The target is the CUB domain of human procollagen C-endopeptidase enhancer 2.

Target sequence: CGGILTGESGFIGSEGFPGVYPPNSKCTWKITVPEGKVVVLNFRFIDLESDNLCRYDFVDVYNGHANGQRIGRFCGTFRPGALVSSGNKMMVQMISDANTAGNGFMAMFSAA

Starting nanobody, numbered sequentially rather than by an antibody scheme: DVQLVESGGGLVQAGGSLRLSCAASGFTESTVMDYWGRQAPGKGREWVSGIWSYDGVPAYASSVKGRFTISRDNAKNTLYLQMNNLKPEDTALYYCAKLTESIDSLGRRKYYTYWGQGTQVTVSS

A model of the two together, with the target as the first chain:
Amino acid sequence: CGGILTGESGFIGSEGFPGVYPPNSKCTWKITVPEGKVVVLNFRFIDLESDNLCRYDFVDVYNGHANGQRIGRFCGTFRPGALVSSGNKMMVQMISDANTAGNGFMAMFSAA
Amino acid sequence: DVQLVESGGGLVQAGGSLRLSCAASGFTESTVMDYWGRQAPGKGREWVSGIWSYDGVPAYASSVKGRFTISRDNAKNTLYLQMNNLKPEDTALYYCAKLTESIDSLGRRKYYTYWGQGTQVTVSS
């Protein structure tokens, strides 16, 4: 799961999408768009086990590929608005725990 | 009664091309995505390409981007997948599918997946 993605556009999504995502997993996507542009990430689908703090199953989105600031944490079924990185790199992480159900997520990225 | 019927699969040499078709009928739920998936022997389902109803924009898995092109003829309610530059690792049962949504009486969003029987694509080296 996870991967390294480069280019003007692409997609990322949970393993088995659309369908139940693996338990006890951590998947990381590192996105790079051309220099001089930023990454715009749009969730097309999200259905992760929700709780008020997204403590158990969630997708985190970060600026950069390593020590960047977290842009947000998401769970549930409500699609967030577009997420924009500060530079040409973005990282997305999906975390799941042992006892969850949901249909996963899918997001598209583009360069702007 | 909902129905998804694929056609166009077959045996092709590496580097070759195939065009898959999928006719849909009987759907009354709101569509989230029309898509193609595939399942290679001994593997789980893999999402390949889809078109989002939200804005009609196609999306591709990285393994097929640049080689496959998805399209939809709304008048014929038919989904297509043009597969070029095929590789042996593209060998799989290809199925068209539809992800739908409804909202229940409590306002909760529910998602449903429908898929056809599939059409076999075999790519020889």
């Amino acid at each position: 799961c996870g991967g390294i993605l480069t280019g003007e556009s692409g997609f990322i999504g949970s393993e088995g999408f659309p369908g139940v995502y693996p338990p006890n997993s951590k998947c990381t996507w590192k996105i790079t768009v051309p220099e001089g542009k930023v990454v715009v990430l749009n969730f097309r689908f999200i259905d992760l086990e929700s709780d008020n703090l997204c403590r158990y199953d969630f997708v985190d989105v970060y600026n950069g590929h390593a020590n960047g600031q977290r842009i947000g944490r998401f769970c549930g079924t409500f699609r967030p608005g577009a997420l924009v990185s500060s530079g040409n790199k973005m990282m997305v992480q999906m975390i799941s725990d042992a006892n969850t159900a949901g249909n996963g997520f899918m997001a598209m990225f583009s360069a702007a | 009664d909902v129905q998804l019927v694929e056609s166009g699969g077959g045996l092709v040499q590496a580097g070759g091309s195939l065009r898959l078709s999928c006719a849909a009928s009987g759907f009354t739920e709101s569509t989230v995505m029309d898509y193609w998936g595939r399942q290679a022997p001994g593997k789980g389902r893999e999402w390949v390409s889809g078109i989002w109803s939200y804005d009609g924009v196609p999306a591709y898995a990285s393994s097929v981007k640049g080689r496959f092109t998805i399209s939809r003829d709304n008048a014929k309610n038919t989904l297509y997948l043009q597969m070029n530059n095929l590789k042996p690792e593209d060998t799989a049962l290809y199925y068209c599918a539809k992800l739908t949504e409804s909202i229940d009486s409590l306002g909760r969003r529910k998602y449903y997946t429908y898929w056809g029987q599939g059409t076999q694509v075999t790519v020889s080296s």

All structures and binding effects described here are computed predictions, not measurements.

## Variant 1: glutamate at 52

Q: What happens when the binder's CDR2 loop is mutated from W to E at position 52?

A: The variant is predicted to bind far worse than the starting design and is dropped. W52 lies against the target's F17, R44, F45 and M106. With glutamate there, the binder cannot be placed reliably, probably because a small, charged side chain is a poor cover for this largely hydrophobic patch.

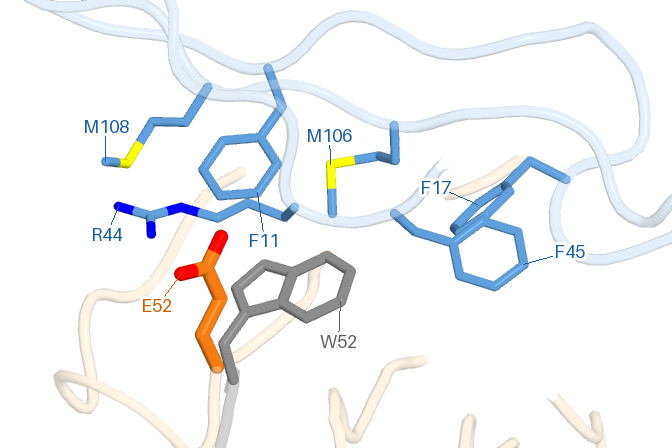
W to E at binder position 52, with the old side chain in gray, the new one in orange, and target residues including F17, R44, F45 and M106 in blue. Dashes in these pictures mark polar contacts in a single prediction; the text goes by what most predictions agree on, which may be fewer bonds.

## Variant 2: valine at 59

Q: How does A to V at position 59, also in CDR2, compare with the start?

A: Predicted affinity is about the same, so alanine stays. A59 touches the target's M108, whereas valine meets the target's F11. Elsewhere, binder M33 gains contact with target P18, and binder K65 loses its hydrogen bond to target S9. These exchanges may simply cancel.

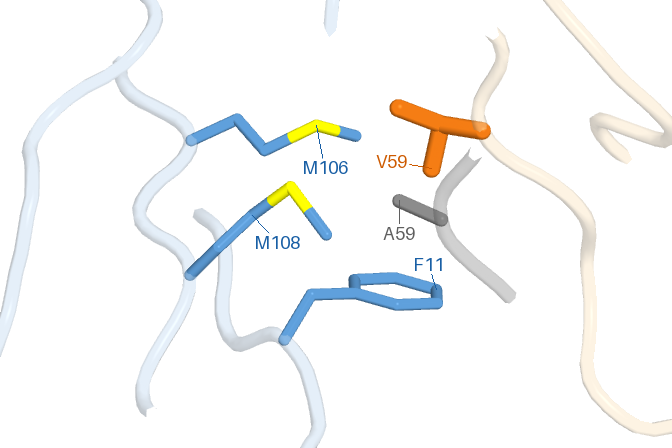
A to V at binder position 59, with target F11, M106 and M108.

## Variant 3: leucine at 35

Q: What does Y to L at position 35 do in CDR1?

A: Computed binding hardly moves, and the mutation is not kept. Leucine rests on the target's P18 as tyrosine does, suggesting that this contact needs no aromatic ring. The binder's Y54 and K65 lose their contacts with the target's R44 and S9, respectively, at no evident net cost.

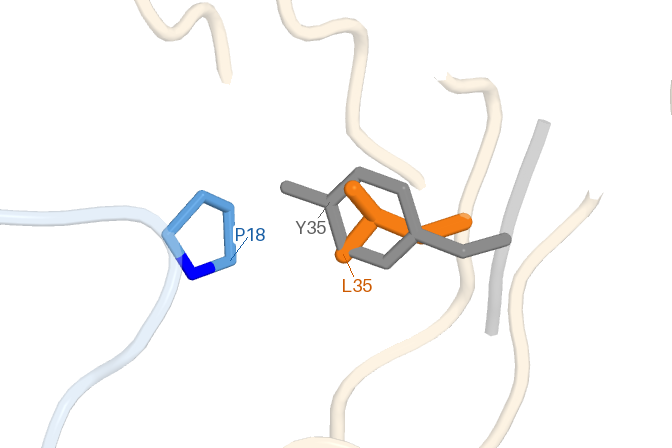
Y to L at binder position 35, beside target P18.

## Variant 4: phenylalanine at 52

Q: How does the binder fare with W to F at position 52?

A: It is predicted to bind better and becomes the best design so far. Phenylalanine keeps tryptophan's contacts with the target's R44 and M106 but gives up F17 and F45. The contacts alone do not explain the gain, though the smaller ring may fit more comfortably while remaining hydrophobic.

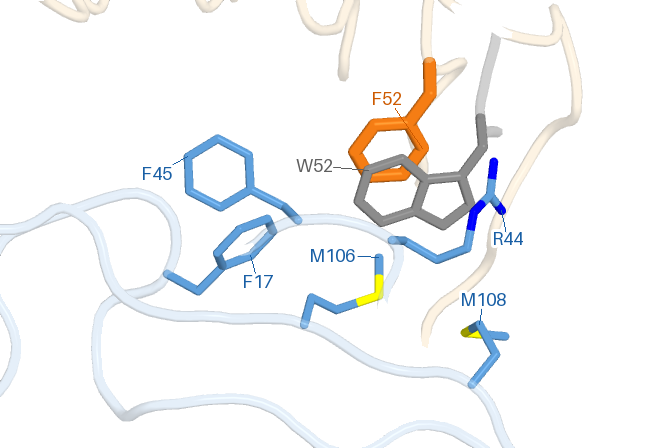
W to F at binder position 52, with target F17, R44, F45 and M106.

## Variant 5: threonine at 111

Q: With the binder's F52 carried forward, what comes of Y to T at position 111 in CDR3?

A: The prediction is about level, so tyrosine remains. Y111 lies against the target's F45, D47 and T77. Threonine keeps F45 and hydrogen bonds to the target's D47 and N103, while binder R109 picks up target T77 and binder T113 meets target P18. The new interactions plausibly just offset the missing ring.

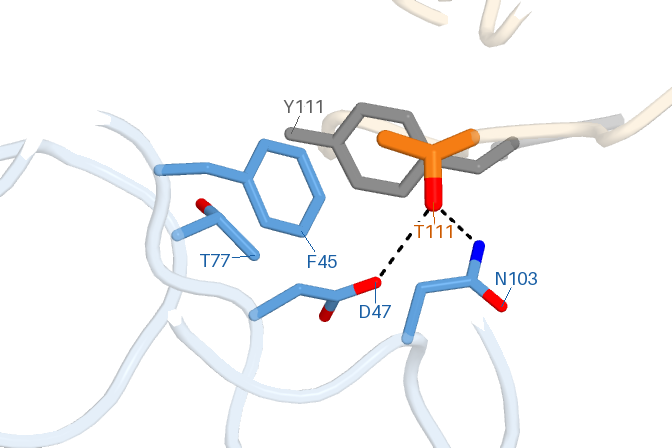
Y to T at binder position 111, with target F45, D47, T77 and N103.

## Variant 6: glutamine at 52

Q: What is the effect of F to Q at position 52?

A: Predicted affinity falls sharply, and F52 stays. The ring that sits against the target's R44 and M106 is gone, and no dependable model of the complex emerges. As with glutamate, a flexible polar side chain seems unable to stand in for an aromatic one.

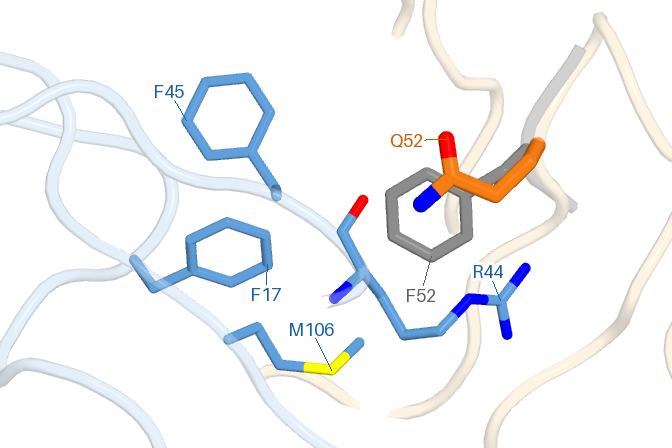
F to Q at binder position 52, with the variant overlaid on the earlier design's pose beside target F17, R44, F45 and M106.

## Variant 7: serine at 55, leucine at 111

Q: What if D to S at position 55 in CDR2 is combined with Y to L at position 111?

A: The pair comes out far behind in the prediction and is discarded. It removes the salt bridge from binder D55 to target R44, along with the ring that meets the target's F45, D47 and T77. The new arrangement is too uncertain to read, and either mutation, or both, could be responsible.

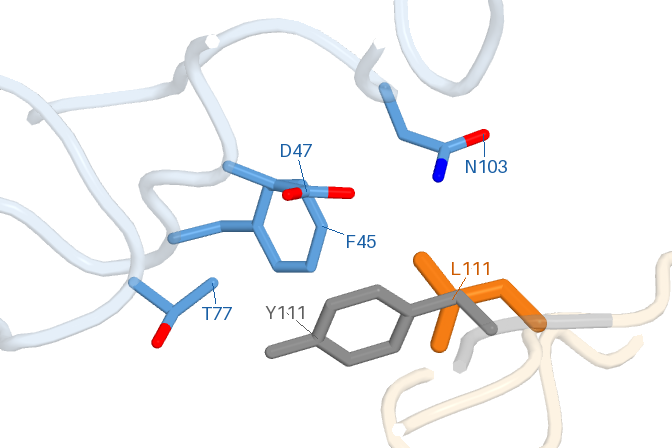
Y to L at binder position 111, with target F45, D47, T77 and N103.

## Variant 8: threonine at 54, methionine at 57

Q: How do Y to T at position 54 and V to M at position 57, both in CDR2, play out?

A: Together they are predicted to destabilize the complex, so neither is kept. In the best design so far, Y54 leans on the target's R44 and R79 and hydrogen bonds to the side chain and backbone of R44. Threonine retains only the side-chain bond. Binder residue 57 just grazes R44 either way, and the binder's framework residue W47 loses target F17. Losing the tyrosine is the likelier cause, although the pair does not isolate it.

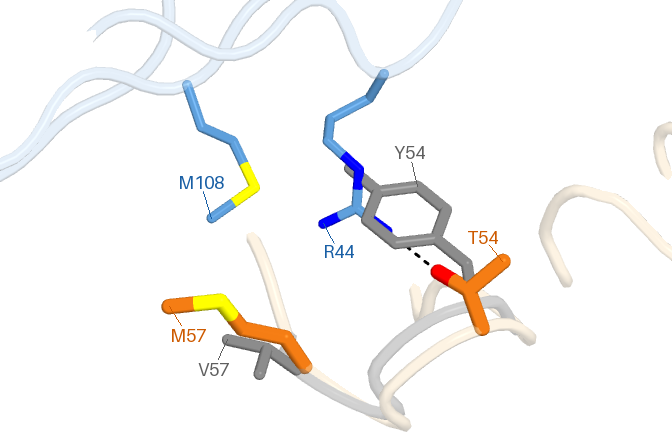
Y to T at binder position 54 and V to M at position 57, with the old binder overlaid on the new pose beside target R44 and M108.

## Variant 9: histidine at 111

Q: Where does Y to H at position 111 leave the binder?

A: Computed binding goes up, making this the best design so far. Histidine preserves tyrosine's packing against the target's F45, D47 and T77 and adds a hydrogen bond to D47. Binder R109 also settles against T77. Threonine bonds to D47 too without a net gain, so the advantage probably lies in offering a ring and a hydrogen bond donor together.

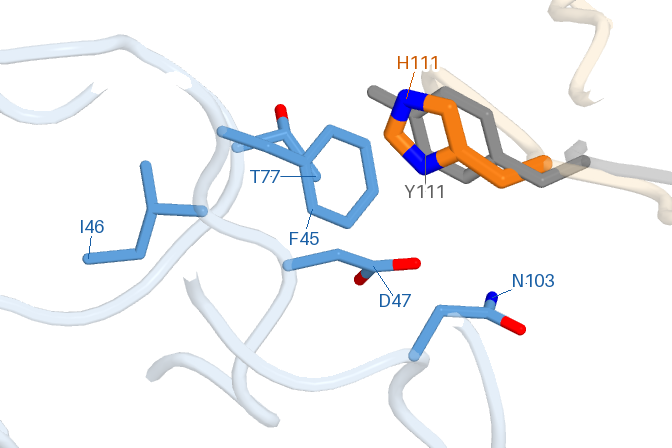
Y to H at binder position 111, with target F45, D47, T77 and N103.

## Variant 10: leucine at 57, asparagine at 113

Q: Building on the binder's F52 and H111, what do V to L at position 57 and T to N at position 113 do?

A: Predicted affinity rises, and both mutations join the best design so far. Leucine, like valine, only brushes the target's R44. In CDR3, T113 scarcely reaches the target's P18, whereas asparagine's longer side chain hydrogen bonds to its backbone. That bond is the most visible explanation, but neither mutation is tested alone.

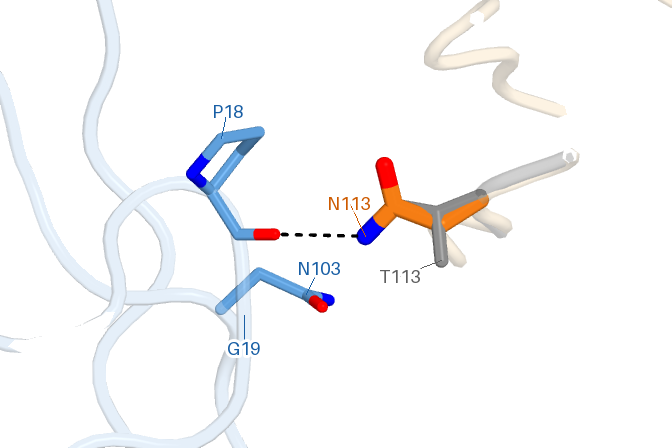
T to N at binder position 113, with target P18, G19 and N103.

## Variant 11: tyrosine at 111

Q: In this updated binder, what follows from H to Y at position 111?

A: The reversal is predicted to bind worse, so histidine stays. Tyrosine still covers the target's F45, D47 and T77, but the hydrogen bond to D47 disappears, as does binder R109's contact with T77. This mirrors variant 9 and supports the same interpretation.

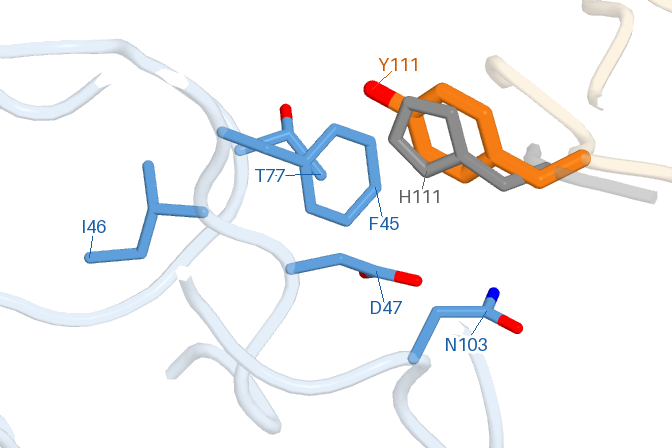
H to Y at binder position 111, with target F45, D47, T77 and N103.

## Variant 12: arginine at 54

Q: How does the complex respond to Y to R at position 54?

A: Computed binding goes down, and Y54 is retained. Arginine still touches the target's R79 but loses tyrosine's packing and hydrogen bonding with the target's R44. It also brings a positive charge close to those arginines, so repulsion likely adds to the cost.

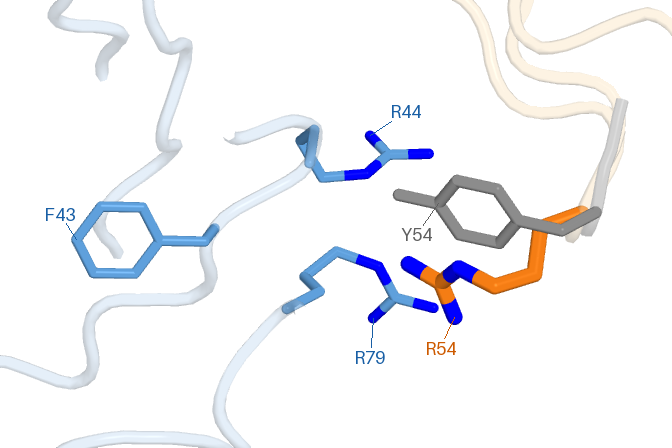
Y to R at binder position 54, with target F43, R44 and R79.

## Variant 13: glutamate at 59

Q: What about A to E at position 59?

A: Predicted affinity is essentially unchanged, and alanine stays. Glutamate keeps the contact with target M108, extends to target M106 and forms a salt bridge with target R44. The backbone of binder L57 also hydrogen bonds to R44. The cost of stripping water from a charged group may use up what these contacts provide.

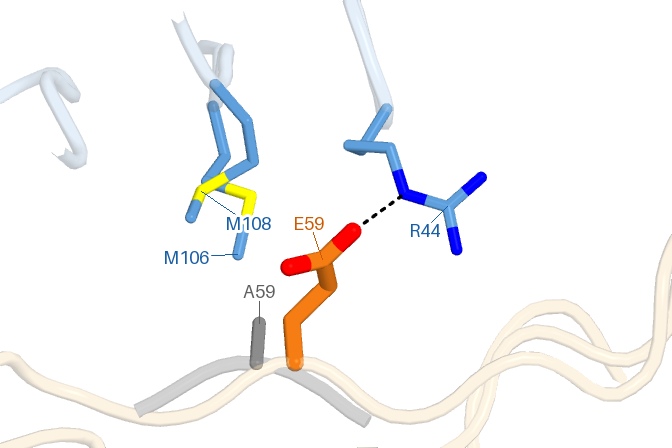
A to E at binder position 59, with target R44, M106 and M108.

## Variant 14: tryptophan at 35

Q: What is the result of Y to W at position 35?

A: The variant roughly ties in the prediction and is set aside. Tryptophan sits on the target's P18, just as tyrosine and leucine do, and finds no new partner. Extra bulk here appears to be tolerated without being useful.

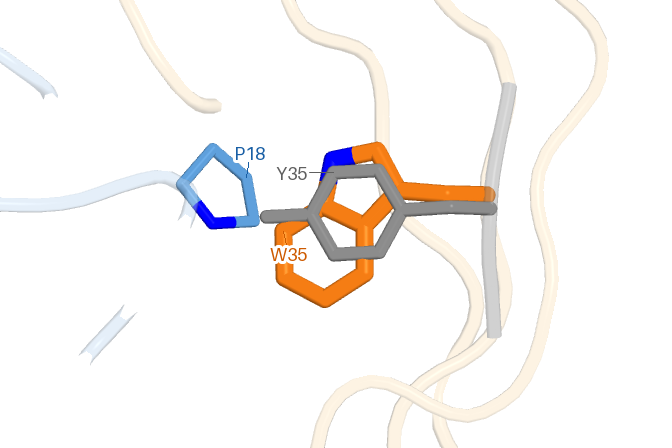
Y to W at binder position 35, beside target P18.

## Variant 15: glutamine at 52, leucine at 109

Q: What happens when F to Q at position 52 accompanies R to L at position 109 in CDR3?

A: The variant is predicted to bind far worse and is dropped. Before the change, F52 meets the target's R44 and M106, and R109 lies along the target's T77 and F78. Afterward, the binder has no reliable placement. Glutamine alone has a similar effect in variant 6, so this says little about position 109.

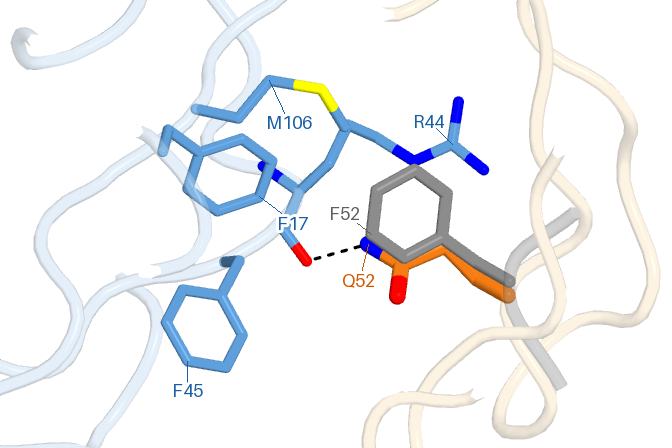
F to Q at binder position 52, with target F17, R44, F45 and M106.

## Variant 16: valine at 52, isoleucine at 57

Q: How do F to V at position 52 and L to I at position 57 fare together?

A: Computed binding goes down steeply, and neither is carried forward. Valine reaches the target's R44 but no longer its M106. Binder residue 57 gains a backbone hydrogen bond to R44, while binder Y54 stops hydrogen bonding to it. The mutations are not separated, but valine may be too short to fill the ring's space and support the surrounding loop.

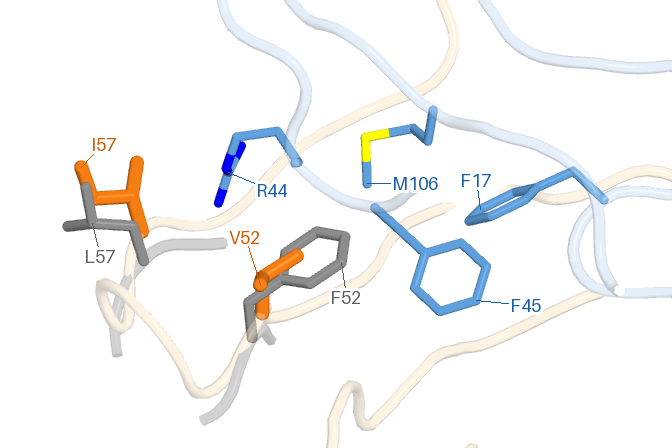
F to V at binder position 52 and L to I at position 57, with target F17, R44, F45 and M106.

## Variant 17: tyrosine at 33, aspartate at 54

Q: What comes of pairing M to Y at position 33 in CDR1 with Y to D at position 54?

A: The combination is predicted to destabilize the complex greatly and is rejected. Y33 touches the target's F17 and P18 as methionine does, and D54 trades tyrosine's packing and hydrogen bonds for salt bridges with the target's R44 and R79. Binder L57 and A59 pick up target M108 and F11, respectively, but binder W47 loses the target's F11, F17 and P18. Either mutation might shift the binder, and complementary charges are not enough to compensate.

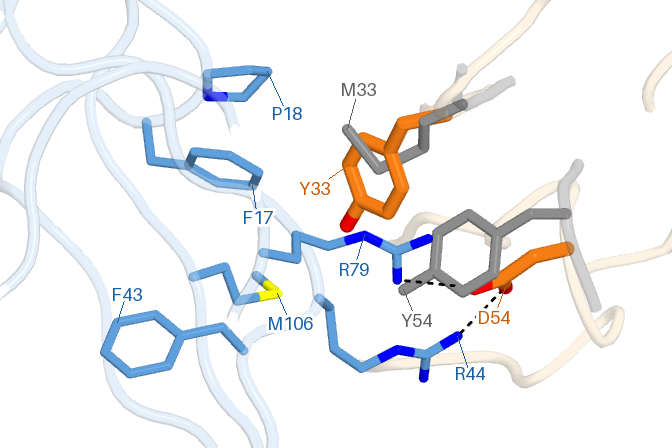
M to Y at binder position 33 and Y to D at position 54, with target F17, P18, R44 and R79.

## Variant 18: tryptophan at 52

Q: How does F to W at position 52 compare with the best design so far?

A: It comes out behind in the prediction, so F52 remains. Tryptophan again adds the target's F17 and F45 to the contacts with R44 and M106, but binder W47 loses F17. The larger ring may crowd its neighbors, which would fit the preference seen in variant 4.

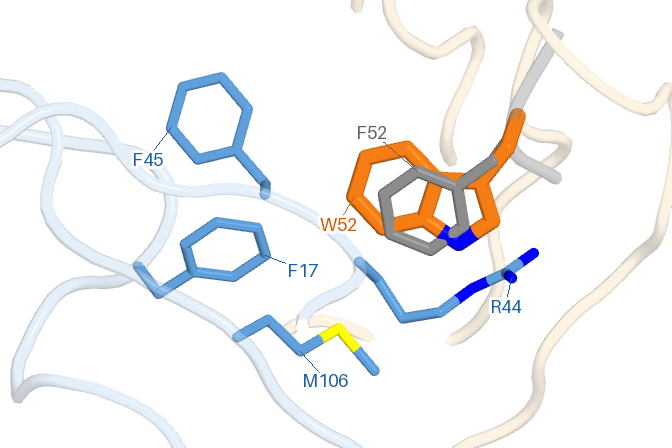
F to W at binder position 52, with target F17, R44, F45 and M106.

## Variant 19: tyrosine at 52

Q: What does F to Y at position 52 do?

A: Predicted affinity falls, and the mutation is not kept. Tyrosine holds on to the target's R44 but loses its M106. The only chemical difference is a hydroxyl, which may suit the nonpolar surroundings poorly and nudge the ring away from the methionine.

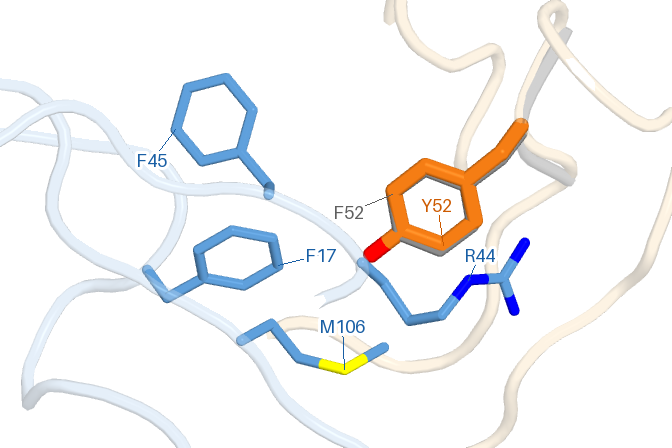
F to Y at binder position 52, with target F17, R44, F45 and M106.

## The resulting design

The best design overall is variant 10, which carries W to F at position 52, V to L at position 57, Y to H at position 111 and T to N at position 113. It is predicted to bind far better than the start, with moderate confidence in the modelled interface.

Final sequence: DVQLVESGGGLVQAGGSLRLSCAASGFTESTVMDYWGRQAPGKGREWVSGIFSYDGLPAYASSVKGRFTISRDNAKNTLYLQMNNLKPEDTALYYCAKLTESIDSLGRRKHYNYWGQGTQVTVSS

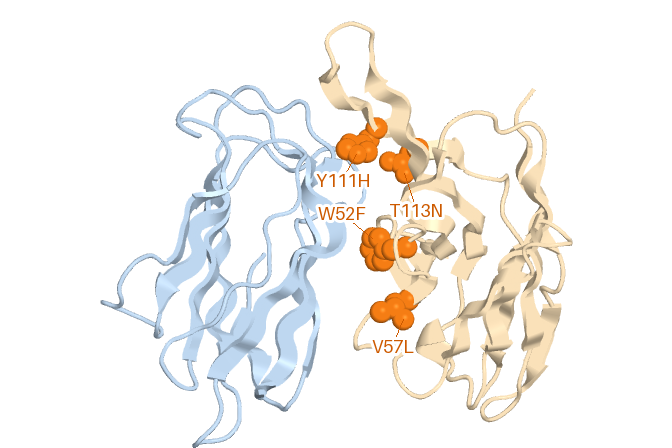
The whole final complex, with the target in pale blue, the binder in pale orange and the side chains that differ from the start as orange spheres.

## What this target wants from a binder

The predictions favor a CDR2 built around the target's R44. Binder position 52 does best with phenylalanine against the target's R44 and M106. Tyrosine at binder position 54 supplies packing and hydrogen bonds, and aspartate at 55 supplies a salt bridge, although its contribution is never isolated.

In CDR3, the predictions favor histidine at 111, which covers the target's F45 while hydrogen bonding to its D47. Asparagine at 113 reaches the backbone of target P18 and is favored together with leucine at 57. The binder's M33, Y35 and W47 provide hydrophobic cover around the target's F11, F17 and P18. Binder positions 35 and 59 accept the replacements tried, with no predicted gain.

The predictions argue against polar or acidic side chains at binder position 52, probably against short ones, and less strongly against tryptophan or tyrosine there. They also disfavor a positive charge at binder position 54, beside the target's R44 and R79, yet adding acidic residues near those arginines brings no computed improvement in the variants tried. What they favor is a ring of suitable size at each key position, with hydrogen bonds added where the packing stays intact.